# Side-chain chemistry of an antibody interface with an integron gene cassette protein

The site on this bacterial integron gene cassette protein posed a problem of mixed chemistry. Its helices placed methionine, leucine and histidine among charged side chains, while a neighboring glycine-rich loop offered mostly backbone. An antibody Fv had to bury the nonpolar surface without leaving the polar groups unpartnered. All structures and binding effects described here were computed, and none was measured.

Target sequence: MNGMNSLEQEALQQLGRTLLHIRMLARGPVTAETGQVIHDLADALHNVPGAIVGTDPSKDELLRAALSDAAGVYQKAGIAGGRA

Starting Fv: VH: QVQLVQSGGEVKKPGASVKVSCKASGYNFSKLDLSWVRQAPGQGLEWMGWIYPFARYTNYEQKFQGRVTMTTDTSTGTAYMELRSLTSDDTAVYYCARIDPFLLPEVATDDSNVWGQGTTVTVSS VL: DIQLTQSPDSLAVSLGERATINCKSSQSDLYAKFNPNDLAWYQQKPGQPPKLLIYWASKRASGVPDRFSGSGSGTDFTLTISSLQAEDVAVYYCQQSYEETLTFGGGTKVDIK

This is the structural model for those sequences.
């Protein structure tokens, strides 16, 4: 990916993988719980493209916050890792 | 931590079915995605399919569609893989495993990849 | 469906020397450009289930010694063991996910020369 730094590339890759996860959650019957996870993941990451193409000097902080928010959605829903 | 403990080995005749169990502990079972992977003697790893109860989704590798059924019993925290119409080519060690296809660095933990001990299924006449 | 082609099929390396294993994906060029790091490496010793070594092409799993490293992106990936130890004798597999399916490479057996 010429022209992007490593954080930007990782953020786009996470967005892409999360969109695939959202697609899978939506392929079958959607419950209230899966619908909430879909919404929360989309909400956490929808600003990533704008942060990358924008000129905000705090871009890296915005990207790290979006990635952290998405990880938090996974953790709150109990779908990331196997922590008891 | 997550542990996956499988049922014991089985000897079957051609044409029979086998149902292998995989009991999960240390995790919210309703959120656990599980793959089934087999390995014939001296051969590589062959993915059979996976079940993801949270998404209400099950996907089988094309080779096994029509012969395999993967299910879960949430009350006991147990996943099952049933393979029907067995032939000698189905002789293998069968593993249940958590192999998260959406694994990202930000969410990876020690429990993101966990394998059961394996169940040997021997099909002989 | 994708195929993962590992090379070589087997490899003999002297203790303390470098071992290099390659994995090539048949993914389309377009998919590979958008998913450049979608590859994992596993180690399997006899009588044991596989153990995850590397995920997302280059991220070392917990407890994996730093002599193991992954590199590459897109369709061409490499596992390197910088200084082979006796306990590294095993079969190594690459693995990739695509469209809710998983694929393993054919495996590379690593032995001491």
């Amino acid at each position: 990916m010429n022209g992007m730094n490593s954080l930007e590339q990782e953020a786009l890759q996470q967005l892409g993988r999360t969109l695939l996860h959202i697609r899978m959650l939506a392929r079958g019957p959607v419950t209230a719980e899966t619908g909430q996870v879909i919404h929360d993941l989309a909400d956490a990451l929808h600003n990533v493209p704008g942060a990358i193409v924008g000129t905000d000097p705090s871009k890296d902080e915005l990207l790290r916050a979006a990635l952290s928010d998405a990880a938090g959605v996974y953790q709150k829903a109990g779908i990331a890792g196997g922590r008891a | 931590q997550v542990q996956l403990v499988q049922s014991g080995g089985e000897v079957k005749k051609p044409g029979a079915s086998v149902k292998v169990s995989c009991k999960a502990s240390g995790y919210n079972f309703s959120k656990l995605d599980l793959s089934w992977v087999r390995q014939a003697p001296g051969q590589g790893l062959e993915w059979m399919g996976w079940i993801y109860p949270f998404a209400r989704y099950t996907n089988y590798e094309q080779k096994f569609q029509g012969r395999v059924t993967m299910t879960t019993d949430t009350s006991t925290g147990t996943a099952y893989m049933e393979l029907r119409s067995l032939t000698s080519d189905d002789t293998a060690v069968y593993y249940c495993a958590r192999i998260d296809p959406f694994l990202l660095p930000e969410v990876a933990t020690d429990d993101s990849n966990v394998w059961g001990q394996g169940t040997t299924v021997t099909v002989s006449s | 469906d994708i195929q993962l082609t590992q090379s070589p099929d087997s490899l003999a390396v002297s203790l303390g020397e470098r071992a290099t294993i390659n994995c090539k994906s048949s993914q389309s060029d377009l998919y590979a450009k958008f998913n450049p790091n979608d590859l994992a490496w596993y180690q399997q010793k006899p009588g044991q289930p596989p153990k995850l070594l590397i995920y997302w092409a280059s991220k070392r799993a917990s407890g994996v010694p730093d002599r193991f490293s992954g590199s590459g992106s897109g369709t061409d990936f490499t596992l390197t063991i910088s200084s082979l130890q006796a306990e590294d004798v095993a079969v190594y597999y690459c693995q990739q996910s695509y469209e809710e399916t998983l694929t393993f490479g054919g495996g590379t057996k690593v032995d001491i020369k």

Residues are numbered sequentially along each chain, without an antibody numbering scheme. Each round was compared with the reference, the best design up to that point.

## 1. Heavy-chain F54L and Y57V

Owing to F54L and Y57V in CDR-H2, the predicted complex weakened greatly, and no reliable pose emerged. F54 had rested against target L25, E33, T34, V37 and I79, while Y57 had contacted M24 and hydrogen-bonded to R27. Smaller aliphatic side chains probably covered less of this surface, although the edits could not be separated.

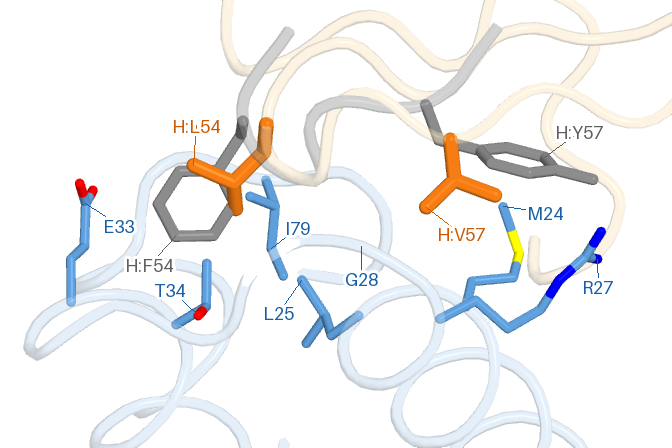
Heavy-chain F54L and Y57V near target M24, L25, R27 and I79, with old side chains gray, new ones orange and target residues blue. The close-ups each come from a single predicted structure, whose polar contacts are dashed; the text goes by what most predictions agree on, which may be fewer bonds.

## 2. Heavy-chain Y52D

After Y52D, the binder was predicted to hold the target far more loosely than the reference did. The tyrosine had hydrogen-bonded to target H21 and lain against H21 and M24. The variant's pose was uncertain, but a short, charged aspartate seemed a poor substitute for a ring beside methionine.

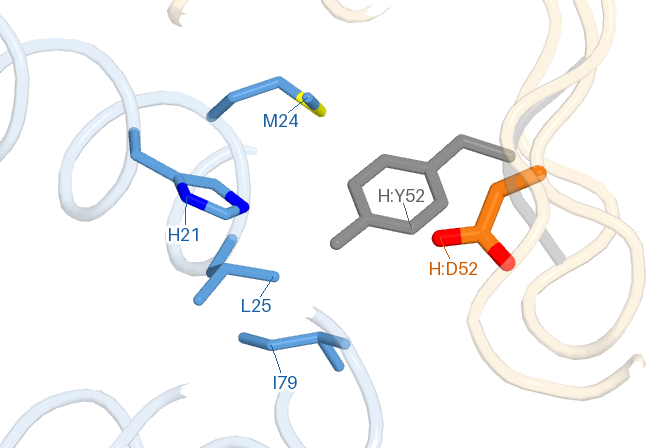
Heavy-chain Y52D, overlaid on the earlier pose, near target H21 and M24.

## 3. Light-chain N37L and E99Q

With N37L in CDR-L1 and E99Q in CDR-L3, predicted binding tracked the reference closely, and neither edit was kept. The hydrogen bond from N37 to target Q13 and the salt bridge from E99 to target R23 both disappeared. They may have contributed little, or been offset by a new hydrogen bond between the heavy-chain P101 backbone and target R17.

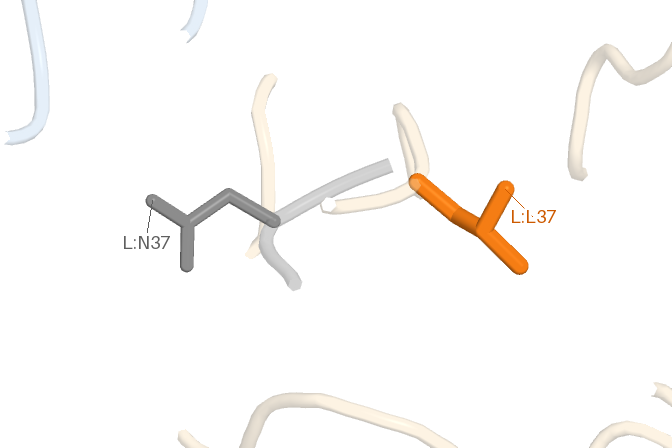
Light-chain N37L, with the old binder overlaid on the new pose and no target residue close enough to draw.

## 4. Heavy-chain A55V and light-chain D38N

Relative to the reference, A55V with D38N greatly weakened the predicted association and left the pose unresolved. A55 had sat against target M24 and L25, where a branched valine might not fit. D38 had formed a salt bridge with target R17, which neutral asparagine could not reproduce. Either edit could have been responsible.

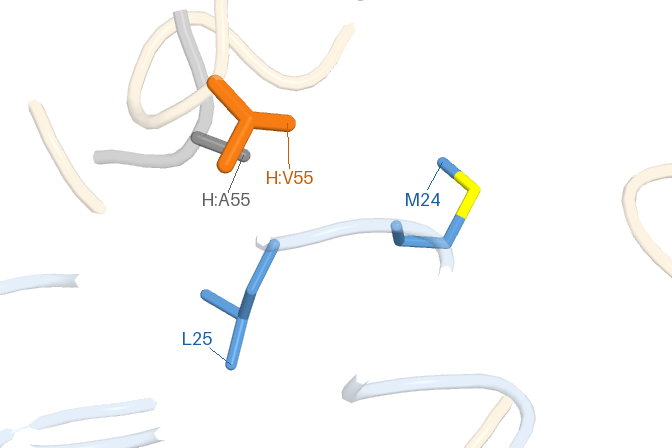
Heavy-chain A55V beside target M24 and L25.

## 5. Heavy-chain R56K and light-chain E100H

R56K and E100H were evaluated together, and the prediction was unfavorable, with no dependable pose. R56 had only grazed target P29 and T31, whereas E100 had touched M24 and formed salt bridges with R23 and R27. Losing that carboxylate was a plausible cause, though its effect was not isolated.

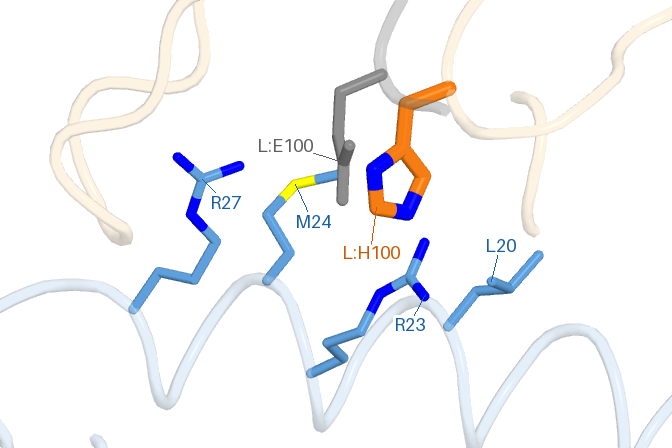
Light-chain E100H near target R23, M24 and R27.

## 6. Heavy-chain G26S and E106Q

After G26S and E106Q, the predicted affinity was higher, and this design became the reference. Position 26 in CDR-H1 only brushed target A84, before and after. In CDR-H3, E106 had lain near the like-charged target E10, whereas Q106 lightly touched A71. Relief of repulsion was the likelier explanation, although the serine could not be discounted.

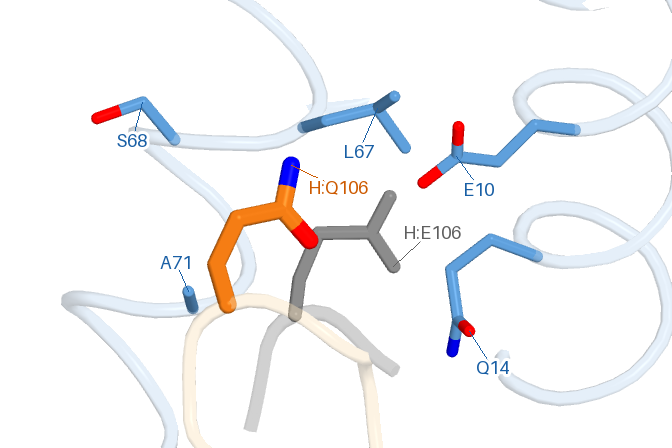
Heavy-chain E106Q near target E10, Q14 and A71.

## 7. Heavy-chain Y57R

Owing to Y57R, the modelled complex strengthened, and the edit was carried forward. In the reference, the tyrosine had contacted only target R27. Arginine extended along M24, R27 and G28 and hydrogen-bonded to the M24 backbone. Its reach and hydrogen-bond donors apparently outweighed the cost of approaching another arginine. Elsewhere, light-chain D38 regained its salt bridge with target R17, while heavy-chain R98 lost a bond to the target I79 backbone.

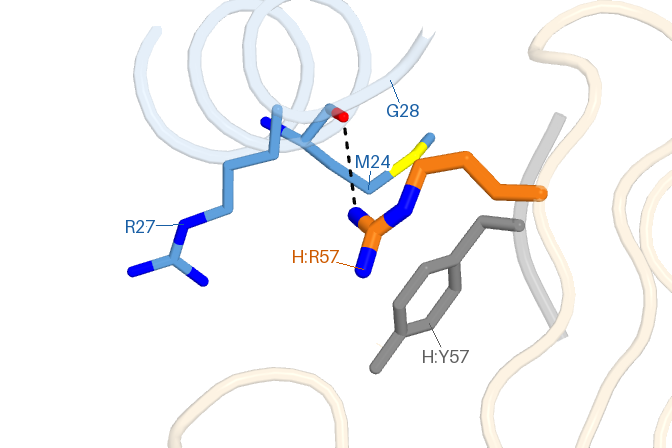
Heavy-chain Y57R beside target M24, R27 and G28.

## 8. Heavy-chain Y52P and R56E

After Y52P and R56E, the expected hold on the target was far looser than the reference's, and the pose was indeterminate. Proline removed the ring and hydroxyl that had engaged target H21 and M24, and may have distorted CDR-H2. Glutamate reversed the charge of a residue that had lain against target P29 and T31.

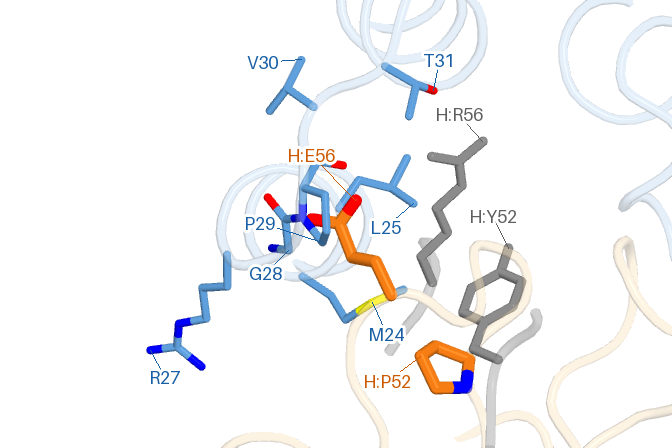
Heavy-chain Y52P and R56E, overlaid on the earlier pose, near target M24, P29 and T31.

## 9. Heavy-chain L104I and Q106L

With L104I and Q106L included, predicted binding stayed about level with the reference, which was retained. Position 104 kept its contact with target Y74 but lost R17. At position 106, a hydrogen bond to target Q14 gave way to packing against Q14, L67, A70, A71 and Y74. The added nonpolar contact may have balanced these losses.

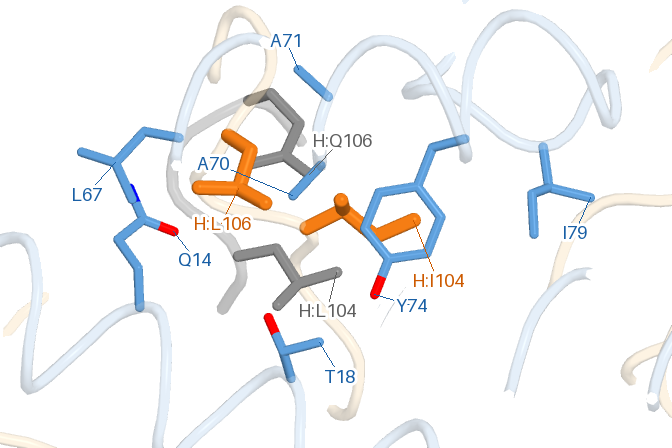
Heavy-chain L104I and Q106L near target Q14, L67 and Y74, with the old binder overlaid on the new pose.

## 10. Heavy-chain R56Y

Relative to the reference, R56Y greatly weakened the predicted association. Tyrosine still met target P29 and T31, but neighboring heavy-chain R57 lost its bond to the M24 backbone and its contact with G28, and heavy-chain F54 lost target A77. The rigid ring may have displaced CDR-H2, a cost that new CDR-H3 contacts did not repay.

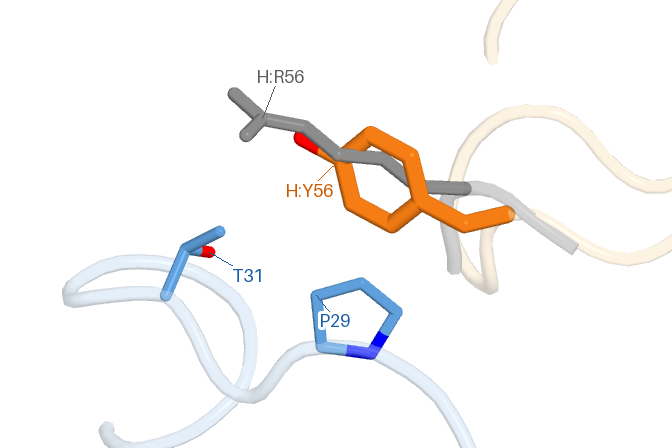
Heavy-chain R56Y beside target P29 and T31.

## 11. Heavy-chain R57L

R57L was evaluated alone, and the prediction was strongly unfavorable. No pose could be assigned with confidence. Leucine lacked arginine's length, and its side chain could not hydrogen-bond to the target M24 backbone, suggesting that hydrophobicity alone was insufficient here.

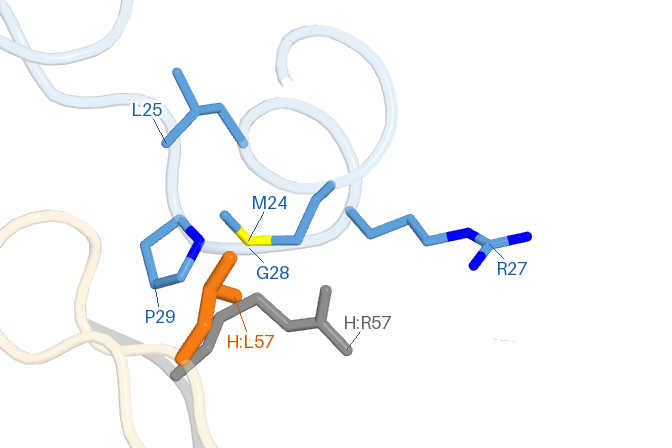
Heavy-chain R57L, overlaid on the earlier pose, near target M24, R27 and G28.

## 12. Heavy-chain Y52L and light-chain N37S

After Y52L and N37S, the predicted affinity was much lower and the pose uncertain. N37 had made only glancing contact with target Q13 and R17, so suspicion fell mainly on position 52. Leucine could suit target M24 but had no hydroxyl to offer H21.

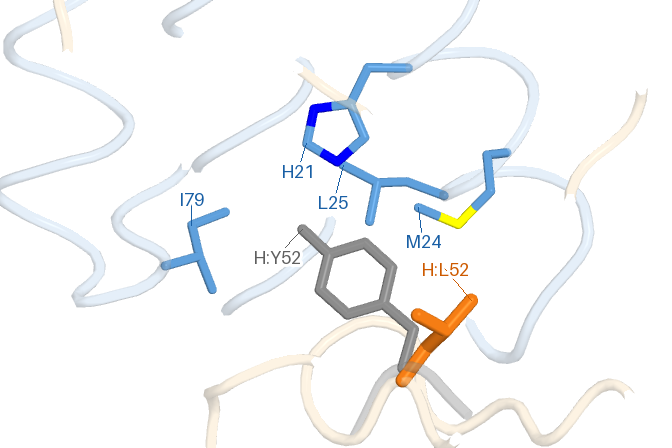
Heavy-chain Y52L near target H21 and M24.

## 13. Heavy-chain Y27W and Y52E

Owing to Y27W and Y52E, the computed complex weakened sharply and lacked a trustworthy pose. Y27 in CDR-H1 had lain against target G82, where tryptophan would have added bulk. Glutamate, like aspartate earlier, replaced the ring beside target H21 and M24 with a charge, which might by itself have accounted for the result.

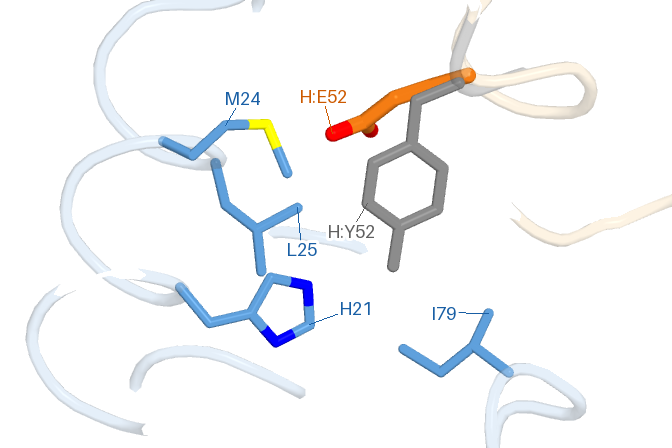
Heavy-chain Y52E, overlaid on the earlier pose, near target H21 and M24.

## 14. Heavy-chain R57E

After R57E, the binder was predicted to grip the target far more loosely than the reference did. Glutamate still touched target M24 and R27 but formed no salt bridge with R27, and both the M24 backbone bond and the G28 contact vanished. Light-chain E99 also lost its salt bridge with target R27, although light-chain E100 gained one with R23. Donating a hydrogen bond apparently mattered more at position 57 than complementing the nearby charge.

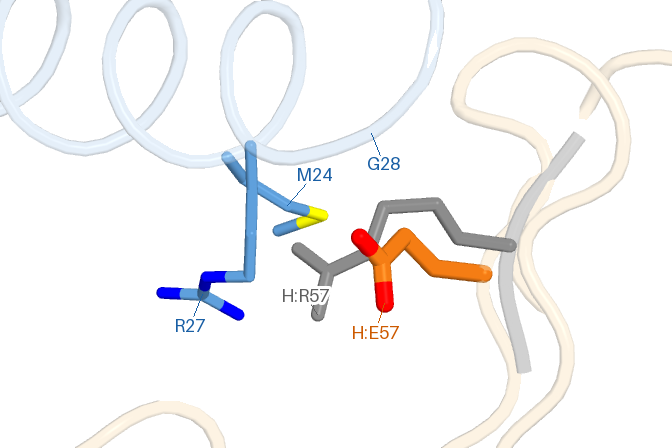
Heavy-chain R57E beside target M24, R27 and G28.

## 15. Heavy-chain Y27H and Y52H

With Y27H and Y52H present, the binder was expected to fall far short of the reference. The pose shifted, and position 27 moved from target G82 to R83. Histidine at position 52 kept target M24 but lost both the packing and the hydrogen bond with target H21. A smaller polar ring seemed unable to replace tyrosine, though the paired edit left room for doubt.

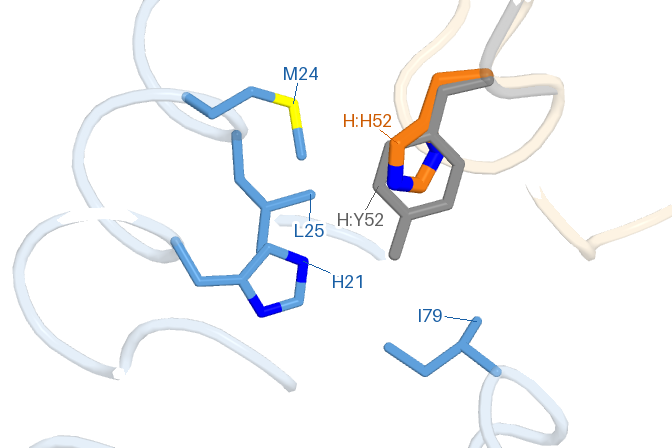
Heavy-chain Y52H near target H21 and M24.

## 16. Heavy-chain R98K

Relative to the reference, R98K in CDR-H3 greatly weakened the predicted association despite preserving the charge. Arginine had skimmed target G81 and G82, and lysine skimmed I79, so direct contacts explained little. Heavy-chain Y52 lost its packing against target H21, and heavy-chain F54 lost target A77, hinting that arginine helped position the loops.

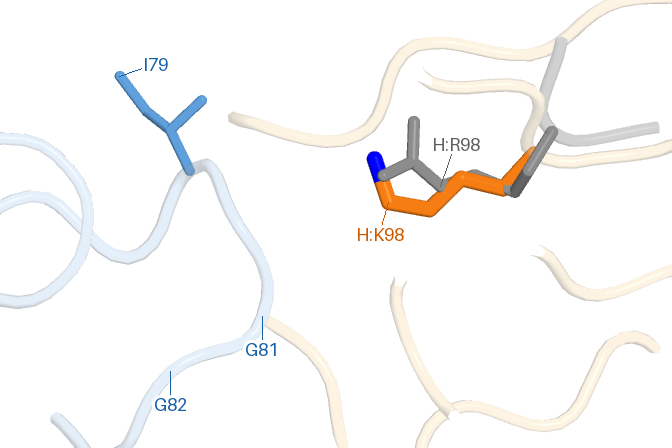
Heavy-chain R98K near target I79, G81 and G82.

## 17. Heavy-chain F54Q and R57L

F54Q and R57L were evaluated jointly, and the prediction was strongly unfavorable, without a credible pose. Glutamine put a polar amide where phenylalanine had met target L25, V37, I79 and their neighbors. Because R57L alone had been very damaging, the cost of F54Q remained unknown.

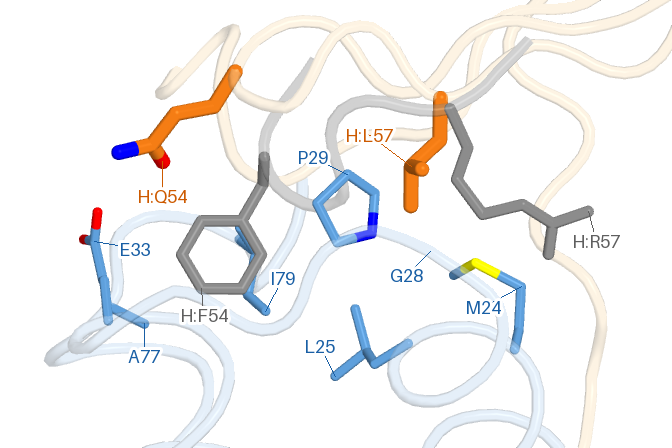
Heavy-chain F54Q and R57L, overlaid on the earlier pose, near target M24, L25 and I79.

## 18. Heavy-chain D33L and light-chain K33L

After heavy-chain D33L and light-chain K33L, the predicted affinity was higher, and both edits were kept. Neither position, in CDR-H1 or CDR-L1, touched the target consistently before or after. However, the backbones of heavy-chain P101 and F102 gained hydrogen bonds to target R17 and Y74, respectively, while light-chain E99 lost its salt bridge with target R27. Replacing the charged residues may have reseated CDR-H3 indirectly, but neither edit could be credited alone.

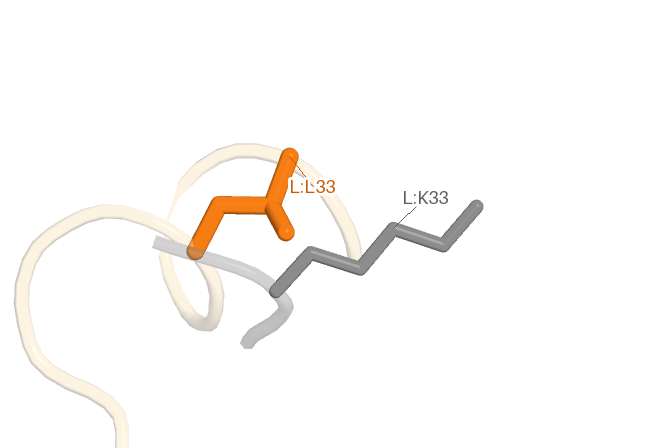
Light-chain K33L, with the old binder overlaid on the new pose and no target residue close enough to draw.

## The final design and the preferences of the site

The design from round 18 was the best overall. It carried heavy-chain G26S, D33L, Y57R and E106Q with light-chain K33L, and was predicted to bind far better than the start, through a confidently modelled interface.

Final Fv: VH: QVQLVQSGGEVKKPGASVKVSCKASSYNFSKLLLSWVRQAPGQGLEWMGWIYPFARRTNYEQKFQGRVTMTTDTSTGTAYMELRSLTSDDTAVYYCARIDPFLLPQVATDDSNVWGQGTTVTVSS VL: DIQLTQSPDSLAVSLGERATINCKSSQSDLYALFNPNDLAWYQQKPGQPPKLLIYWASKRASGVPDRFSGSGSGTDFTLTISSLQAEDVAVYYCQQSYEETLTFGGGTKVDIK

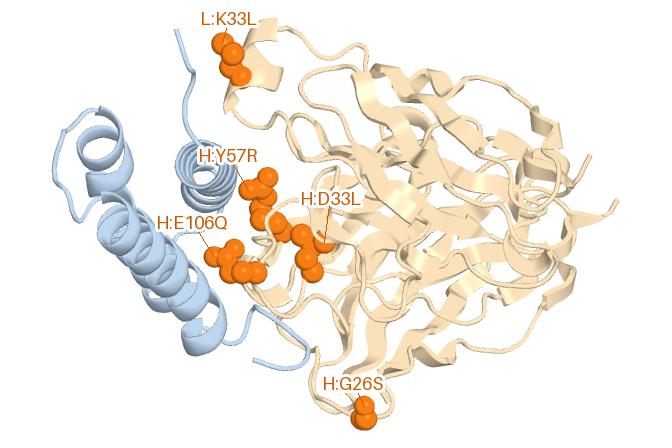
The final complex, with the target pale blue, the binder pale orange and side chains differing from the start as orange spheres.

The predictions favored a CDR-H2 closely fitted around target H21, M24 and L25. On the heavy chain, this meant tyrosine at 52 for both packing and hydrogen bonding, and arginine at 57 to reach the target M24 backbone. Arginine was also preferred at 56 and 98. Phenylalanine at 54 and alanine at 55 appeared worth keeping, although they were changed only in pairs.

In heavy-chain CDR-H3, the models favored nonpolar side chains at 102 to 104 and 107, along target L20, M24 and Y74, and an uncharged glutamine or leucine at 106. At the margins, heavy-chain K31 paired with target E33, and light-chain D38 and E100 with target R17 and R27; these charges seemed worth retaining, though none was tested alone. Light-chain N37 and E99 appeared more dispensable.

On the heavy chain, the predictions argued against replacing Y52, against leucine or glutamate at 57, against tyrosine at 56 or lysine at 98, and probably against an acidic side chain near target E10.